User: The target is an OmpA-like domain-containing protein from Rhodobacterales.
Target sequence: MPTVTFVFFDDGSAELTASAEDVLKDASRYVRGYENVSIVLAAHMTKAEDLAGNKIDAARFDAVHAKLVELGVDEEKITGGPVGPIEILDTESDNGAADRRVDVGFIVTAP
Starting nanobody: QVQLQESGGGLVQPGGSLRLSCAASGTIYSLFMAGWYRQAPGKERELVASIYSDGETRYAESVEGRFTISRDNVKNTLYLQMNSLKPEDTAMYYCRDFATNSWGQGTQVTVSS

Predicted starting complex, target first:
Amino acid sequence: MPTVTFVFFDDGSAELTASAEDVLKDASRYVRGYENVSIVLAAHMTKAEDLAGNKIDAARFDAVHAKLVELGVDEEKITGGPVGPIEILDTESDNGAADRRVDVGFIVTAP
Amino acid sequence: QVQLQESGGGLVQPGGSLRLSCAASGTIYSLFMAGWYRQAPGKERELVASIYSDGETRYAESVEGRFTISRDNVKNTLYLQMNSLKPEDTAMYYCRDFATNSWGQGTQVTVSS
């Protein structure tokens, strides 16, 4: 398992796509298979979404958190939260698609 | 809880450099995913640089090319190297550990001609 994976969202949405659900299923199996592995989430939004005022990064965090719990991950193993927008240089922008995401980081502690 | 202590702020002329440090004490995964935020008077706190568990970094447009975030896992310390400082960079700078949602107390950076 990589040390971080990503789930992505459509513009202005916190709804989990089928591919996001597949990523979370894999993450769940990994974390549940090892007592010393936990998850940290960093939920993002674009600057445009921030200006719309709907706090979509918090909604994305909530959606991913709830799905991991539904998949059997202990709430005590899930930390993190919304991290706010970061304004990336437009010269290599893909319409902000890279900022419509939640980072799913894995922490491995000593047994 | 993780405890975070920022240092390295100060008064500097435009074009100058500062290196901020954020020392973490606590669990062995402190600052595993972390970021630097800043808050200018009358503005909301904004994320300016972040680093993730795989070492990937991200930067706000306003600081890209001038700021570098890094992490020393042996010292459990997060750094922000700030070069080519501008008056617009004047703010209180905070580090944040994403895993514990812990914040430092902040360190003031003032860029004045």

Expert: All structures and outcomes here are computed predictions, not experimental measurements.

User: Is S53->N, in the binder's CDR2 (numbering sequentially), tolerated without loss of affinity?

Expert: Yes, and predicted affinity even improves, making this design the reference. The starting nanobody has no reliable pose, whereas N53 rests against target T3 and hydrogen-bonds to the backbone of T3 and F106. The longer amide may reach groups that serine cannot.

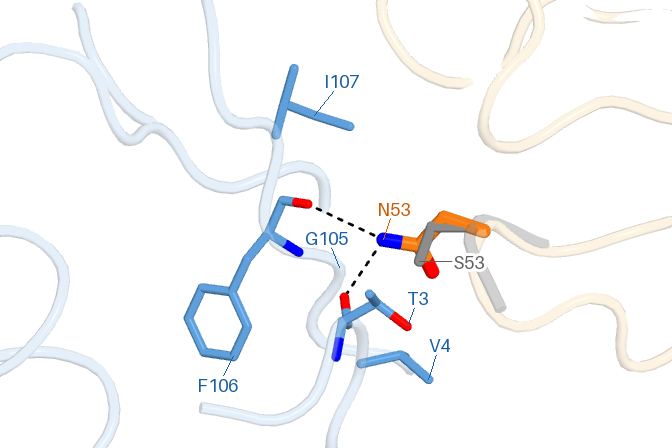
S53->N near target T3 and F106, with the old side chain gray, the new one orange and target residues blue. In every panel, a dashed line is a polar contact in that particular model; the text goes by what most predictions agree on, which may be fewer bonds.

User: What is the verdict on Y52->F in CDR2?

Expert: Detrimental to predicted binding. Y52 lies against target H44 and D103 and hydrogen-bonds to H44. With F52 the pose becomes uncertain, probably because that bond needs the hydroxyl.

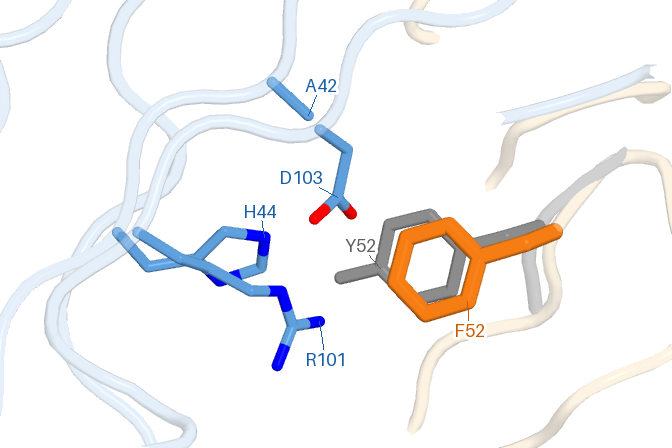
Y52->F near target H44 and D103.

User: Does R96->W in CDR3 strengthen the binder's hold?

Expert: No, predicted binding gets far weaker. R96 hydrogen-bonds to the backbone of target P82 and leans on V83. The rigid indole probably cannot reproduce that bond to the loop, and no clear pose remains.

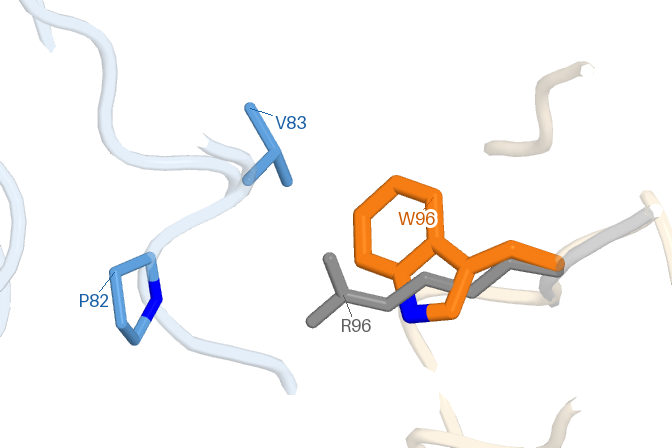
R96->W, laid onto the reference pose, near target P82 and V83.

User: Classify A99->Y in CDR3 as affinity-enhancing, affinity-reducing or neutral.

Expert: Affinity-reducing, as modelled. A99 sits against target V40 and makes a backbone hydrogen bond to T79. The Y99 design cannot be placed reliably, suggesting limited room for a ring.

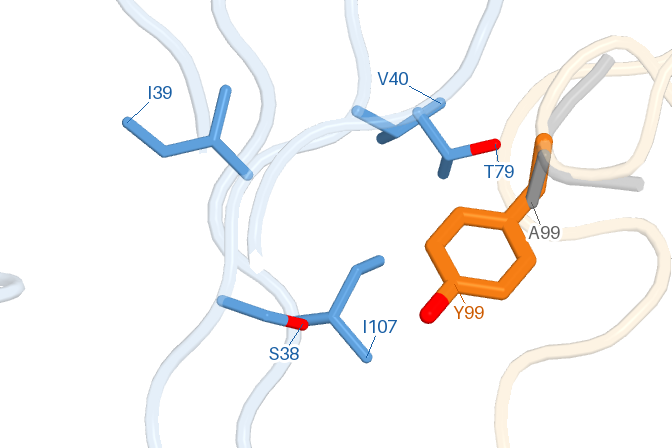
A99->Y near target V40, T79 and I107.

User: Claim: the R96->T design binds better than the reference. Agree or disagree?

Expert: Disagree; it is predicted to bind far worse, with no dependable pose. Threonine is probably too short to replace arginine's contacts with target P82 and V83.

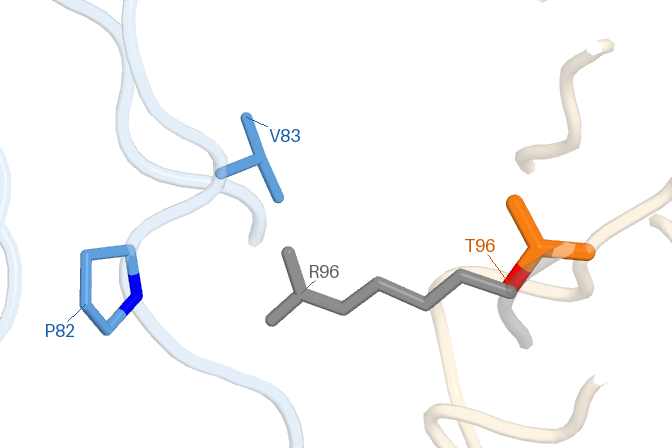
R96->T near target P82 and V83.

User: Is M33->N in CDR1, together with R96->I, tolerated?

Expert: No, predicted affinity falls sharply and the pose is unresolved. The pair removes both the methionine touching target V40 and the arginine bonded to P82. Either loss could matter, and this design cannot separate them.

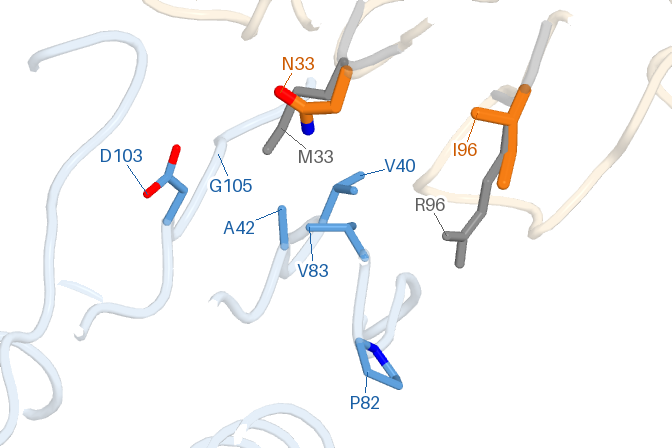
M33->N and R96->I, laid onto the reference pose, near target V40, P82 and V83.

User: And the verdict on Y29->L in CDR1?

Expert: Beneficial to predicted binding, so this becomes the reference. Neither residue touches the target consistently, but the pose shifts. Binder F32 moves from target I107 to V40 and A42, and binder Y37 meets V83, while binder M33 and Y52 stop packing against V40 and H44, respectively. The benefit seems indirect, perhaps through better seating of F32.

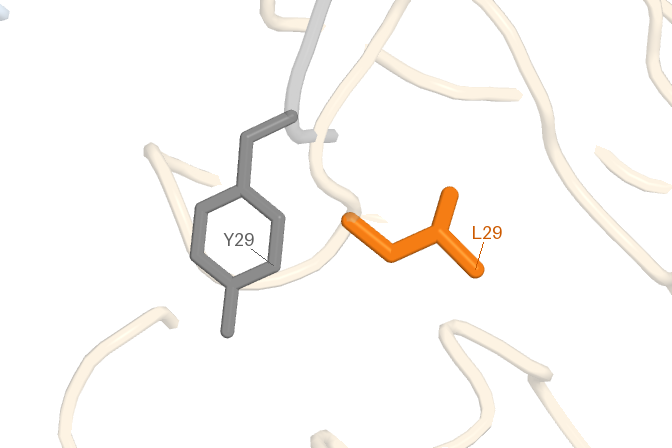
Y29->L, with the old binder laid onto the new pose and no target residue close enough to draw.

User: Does Y59->D in CDR2, with A99->F, strengthen the hold?

Expert: No, modelled binding is much weaker. Position 59 only grazes the target, at I88 before and I86 and E87 after. F99 packs against target T79 and I107, which A99 merely brushes, and makes a backbone hydrogen bond to T79. However, the pose shifts: binder N53 regains T3, F32 leaves V40 and A42 for I107, and Y37 loses V83. That rearrangement may be the cost, though neither substitution is isolated.

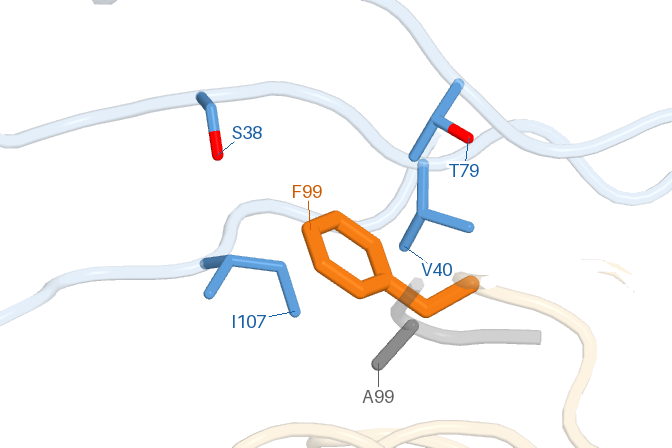
A99->F near target V40, T79 and I107.

User: How would you classify F98->Y in CDR3?

Expert: Affinity-reducing in the prediction. Y98 keeps the contact with target V83 and adds A42, but the binder shifts. Its M33 and N53 regain target V40 and T3, while F32 loses V40 and A42 and Y37 loses V83. The added hydroxyl may crowd F32 out.

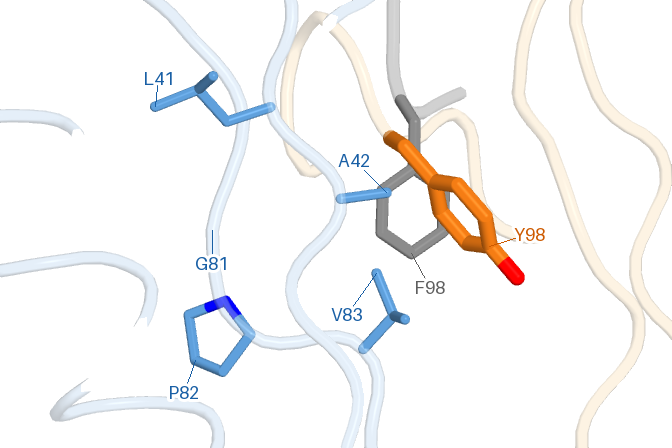
F98->Y near target A42 and V83.

User: Claim: A34->V in CDR1 makes a better binder than the reference. Agree?

Expert: Agree, it is predicted to bind better and becomes the reference. Neither side chain has a lasting target contact, so valine may act through the nanobody's own packing. In the framework, R38 gains a salt bridge with target E87 and L47 a backbone-to-backbone hydrogen bond with P85, although E46 also approaches the like-charged E87.

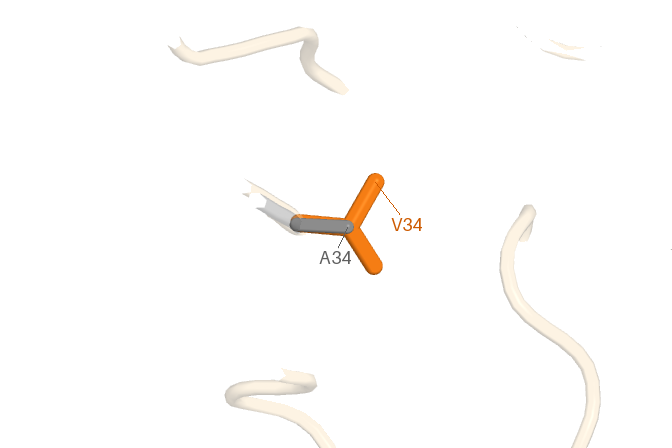
A34->V, with no target residue close enough to draw.

User: Is L31->Y in CDR1, with the reversion N53->S, tolerated?

Expert: Yes, and expected affinity rises, so both enter the reference. Y31 lies against target I107, as L31 does. N53 by now only brushes target T3 and V4, and S53 brushes V4, so the amide may have become dispensable. These similar contacts do not explain the gain or show which substitution supplies it.

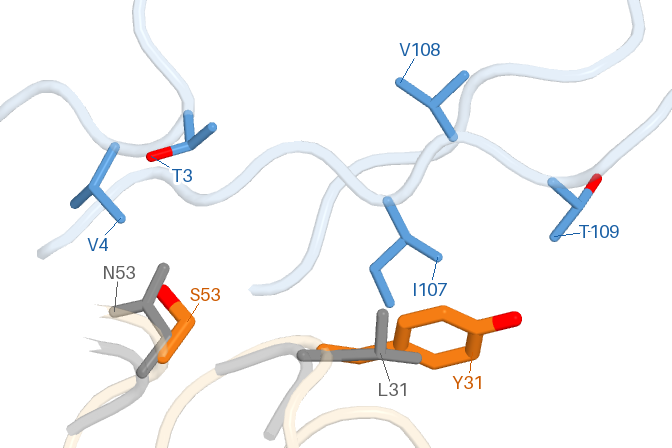
L31->Y and N53->S near target T3, V4 and I107.

User: What is the verdict on Y31->F plus F32->I in CDR1?

Expert: Strongly detrimental to predicted binding, leaving no trustworthy pose. In the reference, Y31 touches target I107 and F32 covers V4, V40, A42, D103 and G105. Branched isoleucine may fit those strands poorly, but the lost Y31 hydroxyl could also contribute.

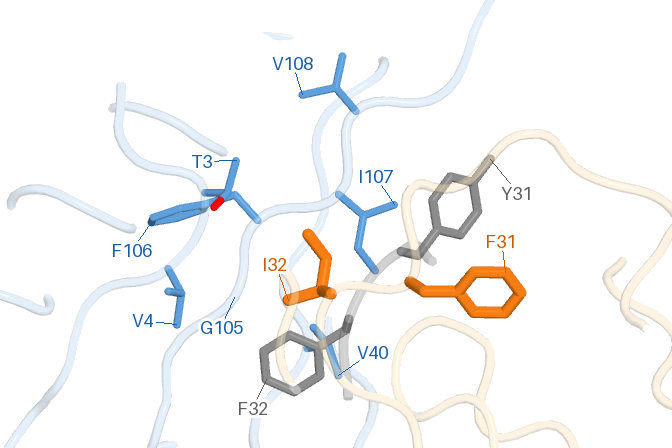
Y31->F and F32->I near target V4, V40, G105 and I107.

User: Does Y52->F strengthen binding in the current reference?

Expert: No, computed binding is far weaker and the pose is uncertain. Y52 now hydrogen-bonds to both target H44 and D103. Phenylalanine keeps the ring, so the result again points to the hydroxyl.

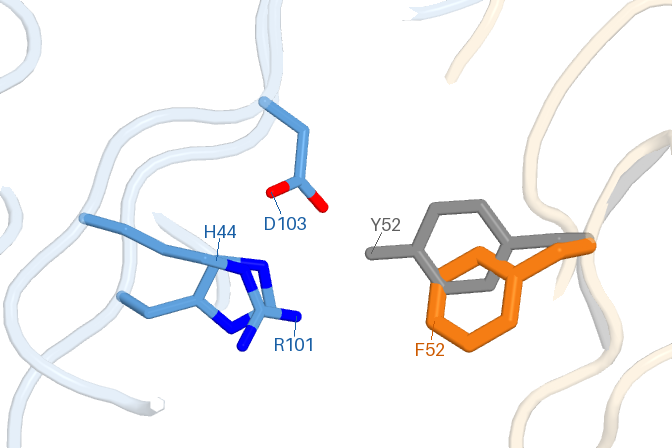
Y52->F, laid onto the reference pose, near target H44 and D103.

User: Classify R96->I on its own.

Expert: Strongly affinity-reducing, by prediction. Isoleucine's side chain cannot replace the hydrogen bond to the target P82 backbone, and no convincing pose emerges. As with tryptophan and threonine, the likely lack is a long, flexible donor.

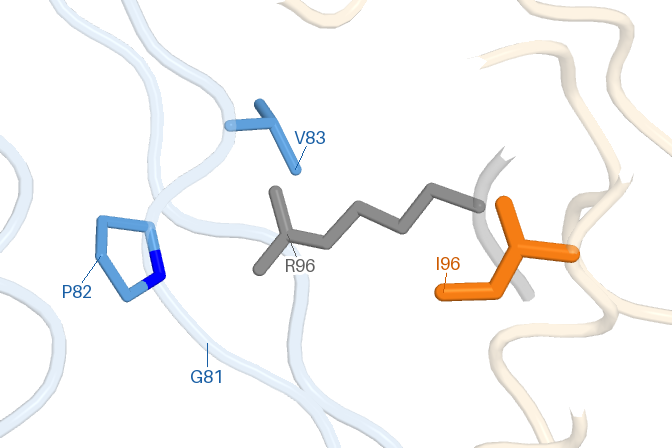
R96->I near target G81, P82 and V83.

User: Claim: F32->L improves on the reference. Agree or disagree?

Expert: Disagree; predicted binding is far worse, without a settled pose. Leucine is still hydrophobic, which suggests that the patch around target V4, V40 and G105 needs the broad, flat ring.

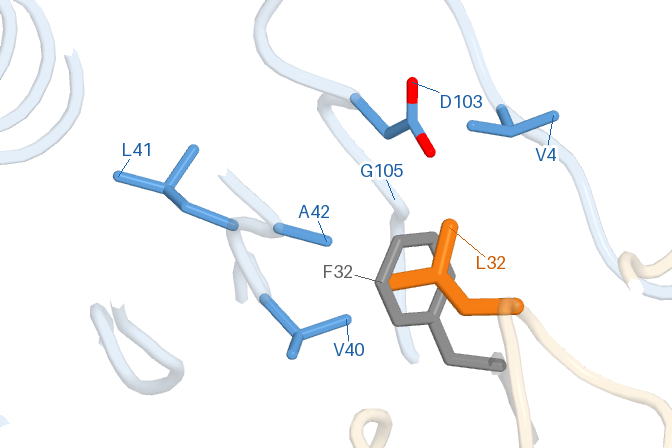
F32->L near target V4, V40, A42 and G105.

User: Are M33->F and S53->V tolerated together?

Expert: No, predicted affinity drops. M33 only skims target A42 and V83, whereas F33 packs against both and H44, and binder F32 adds target L41. V53 grazes target T3 and V4, much as S53 grazes V4. The contacts do not explain the loss, and neither substitution can be blamed alone.

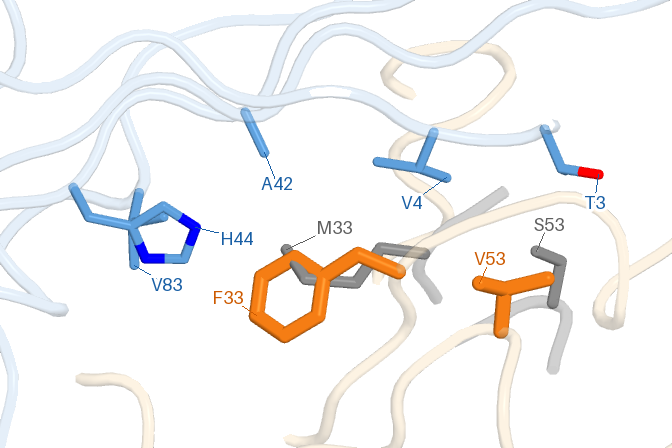
M33->F and S53->V near target V4, A42, H44 and V83.

User: Which design is best overall?

Expert: The one carrying Y29->L, L31->Y and A34->V, with position 53 back to serine. It has a confident pose and is predicted to bind far better than the start.
Final sequence: QVQLQESGGGLVQPGGSLRLSCAASGTILSYFMVGWYRQAPGKERELVASIYSDGETRYAESVEGRFTISRDNVKNTLYLQMNSLKPEDTAMYYCRDFATNSWGQGTQVTVSS

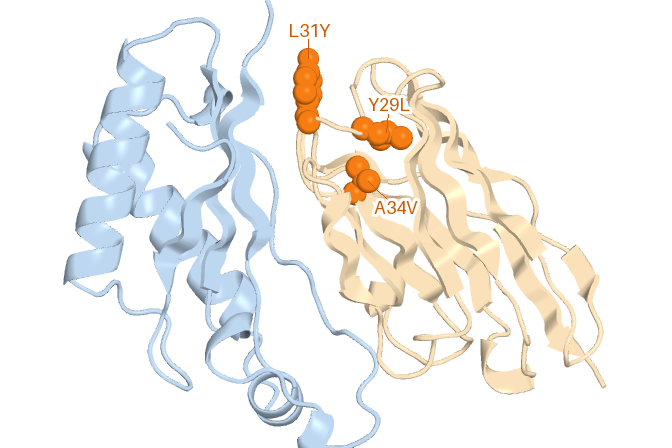
The final complex, with the target pale blue, the binder pale orange and side chains that differ from the start as orange spheres.

User: What does this target want from a binder?

Expert: The predictions favor aromatic rings over its largely hydrophobic strand surface: binder F32 on target V4, V40, A42 and G105, flanked by Y31 on I107 and F98 on A42 and the loop residue V83. They also favor two polar anchors, the binder's Y52 hydroxyl for target H44 and D103, and its long R96 for the P82 backbone.

The framework extends the modelled interface. Binder Y37 and L47 hydrogen-bond to the target backbone at V83 and P85, while R38, E44 and E61 form salt bridges with target E87, K55 and K47, as CDR2's R58 does with D99. Binder L29 and V34 appear to help indirectly.

The predictions argue against an aliphatic residue at binder position 32, removing the Y52 hydroxyl, replacing R96, adding a hydroxyl to F98, or putting a large ring at 99. Extra local contacts are no guarantee of better predicted binding, especially when F32 is displaced from target V40 and A42.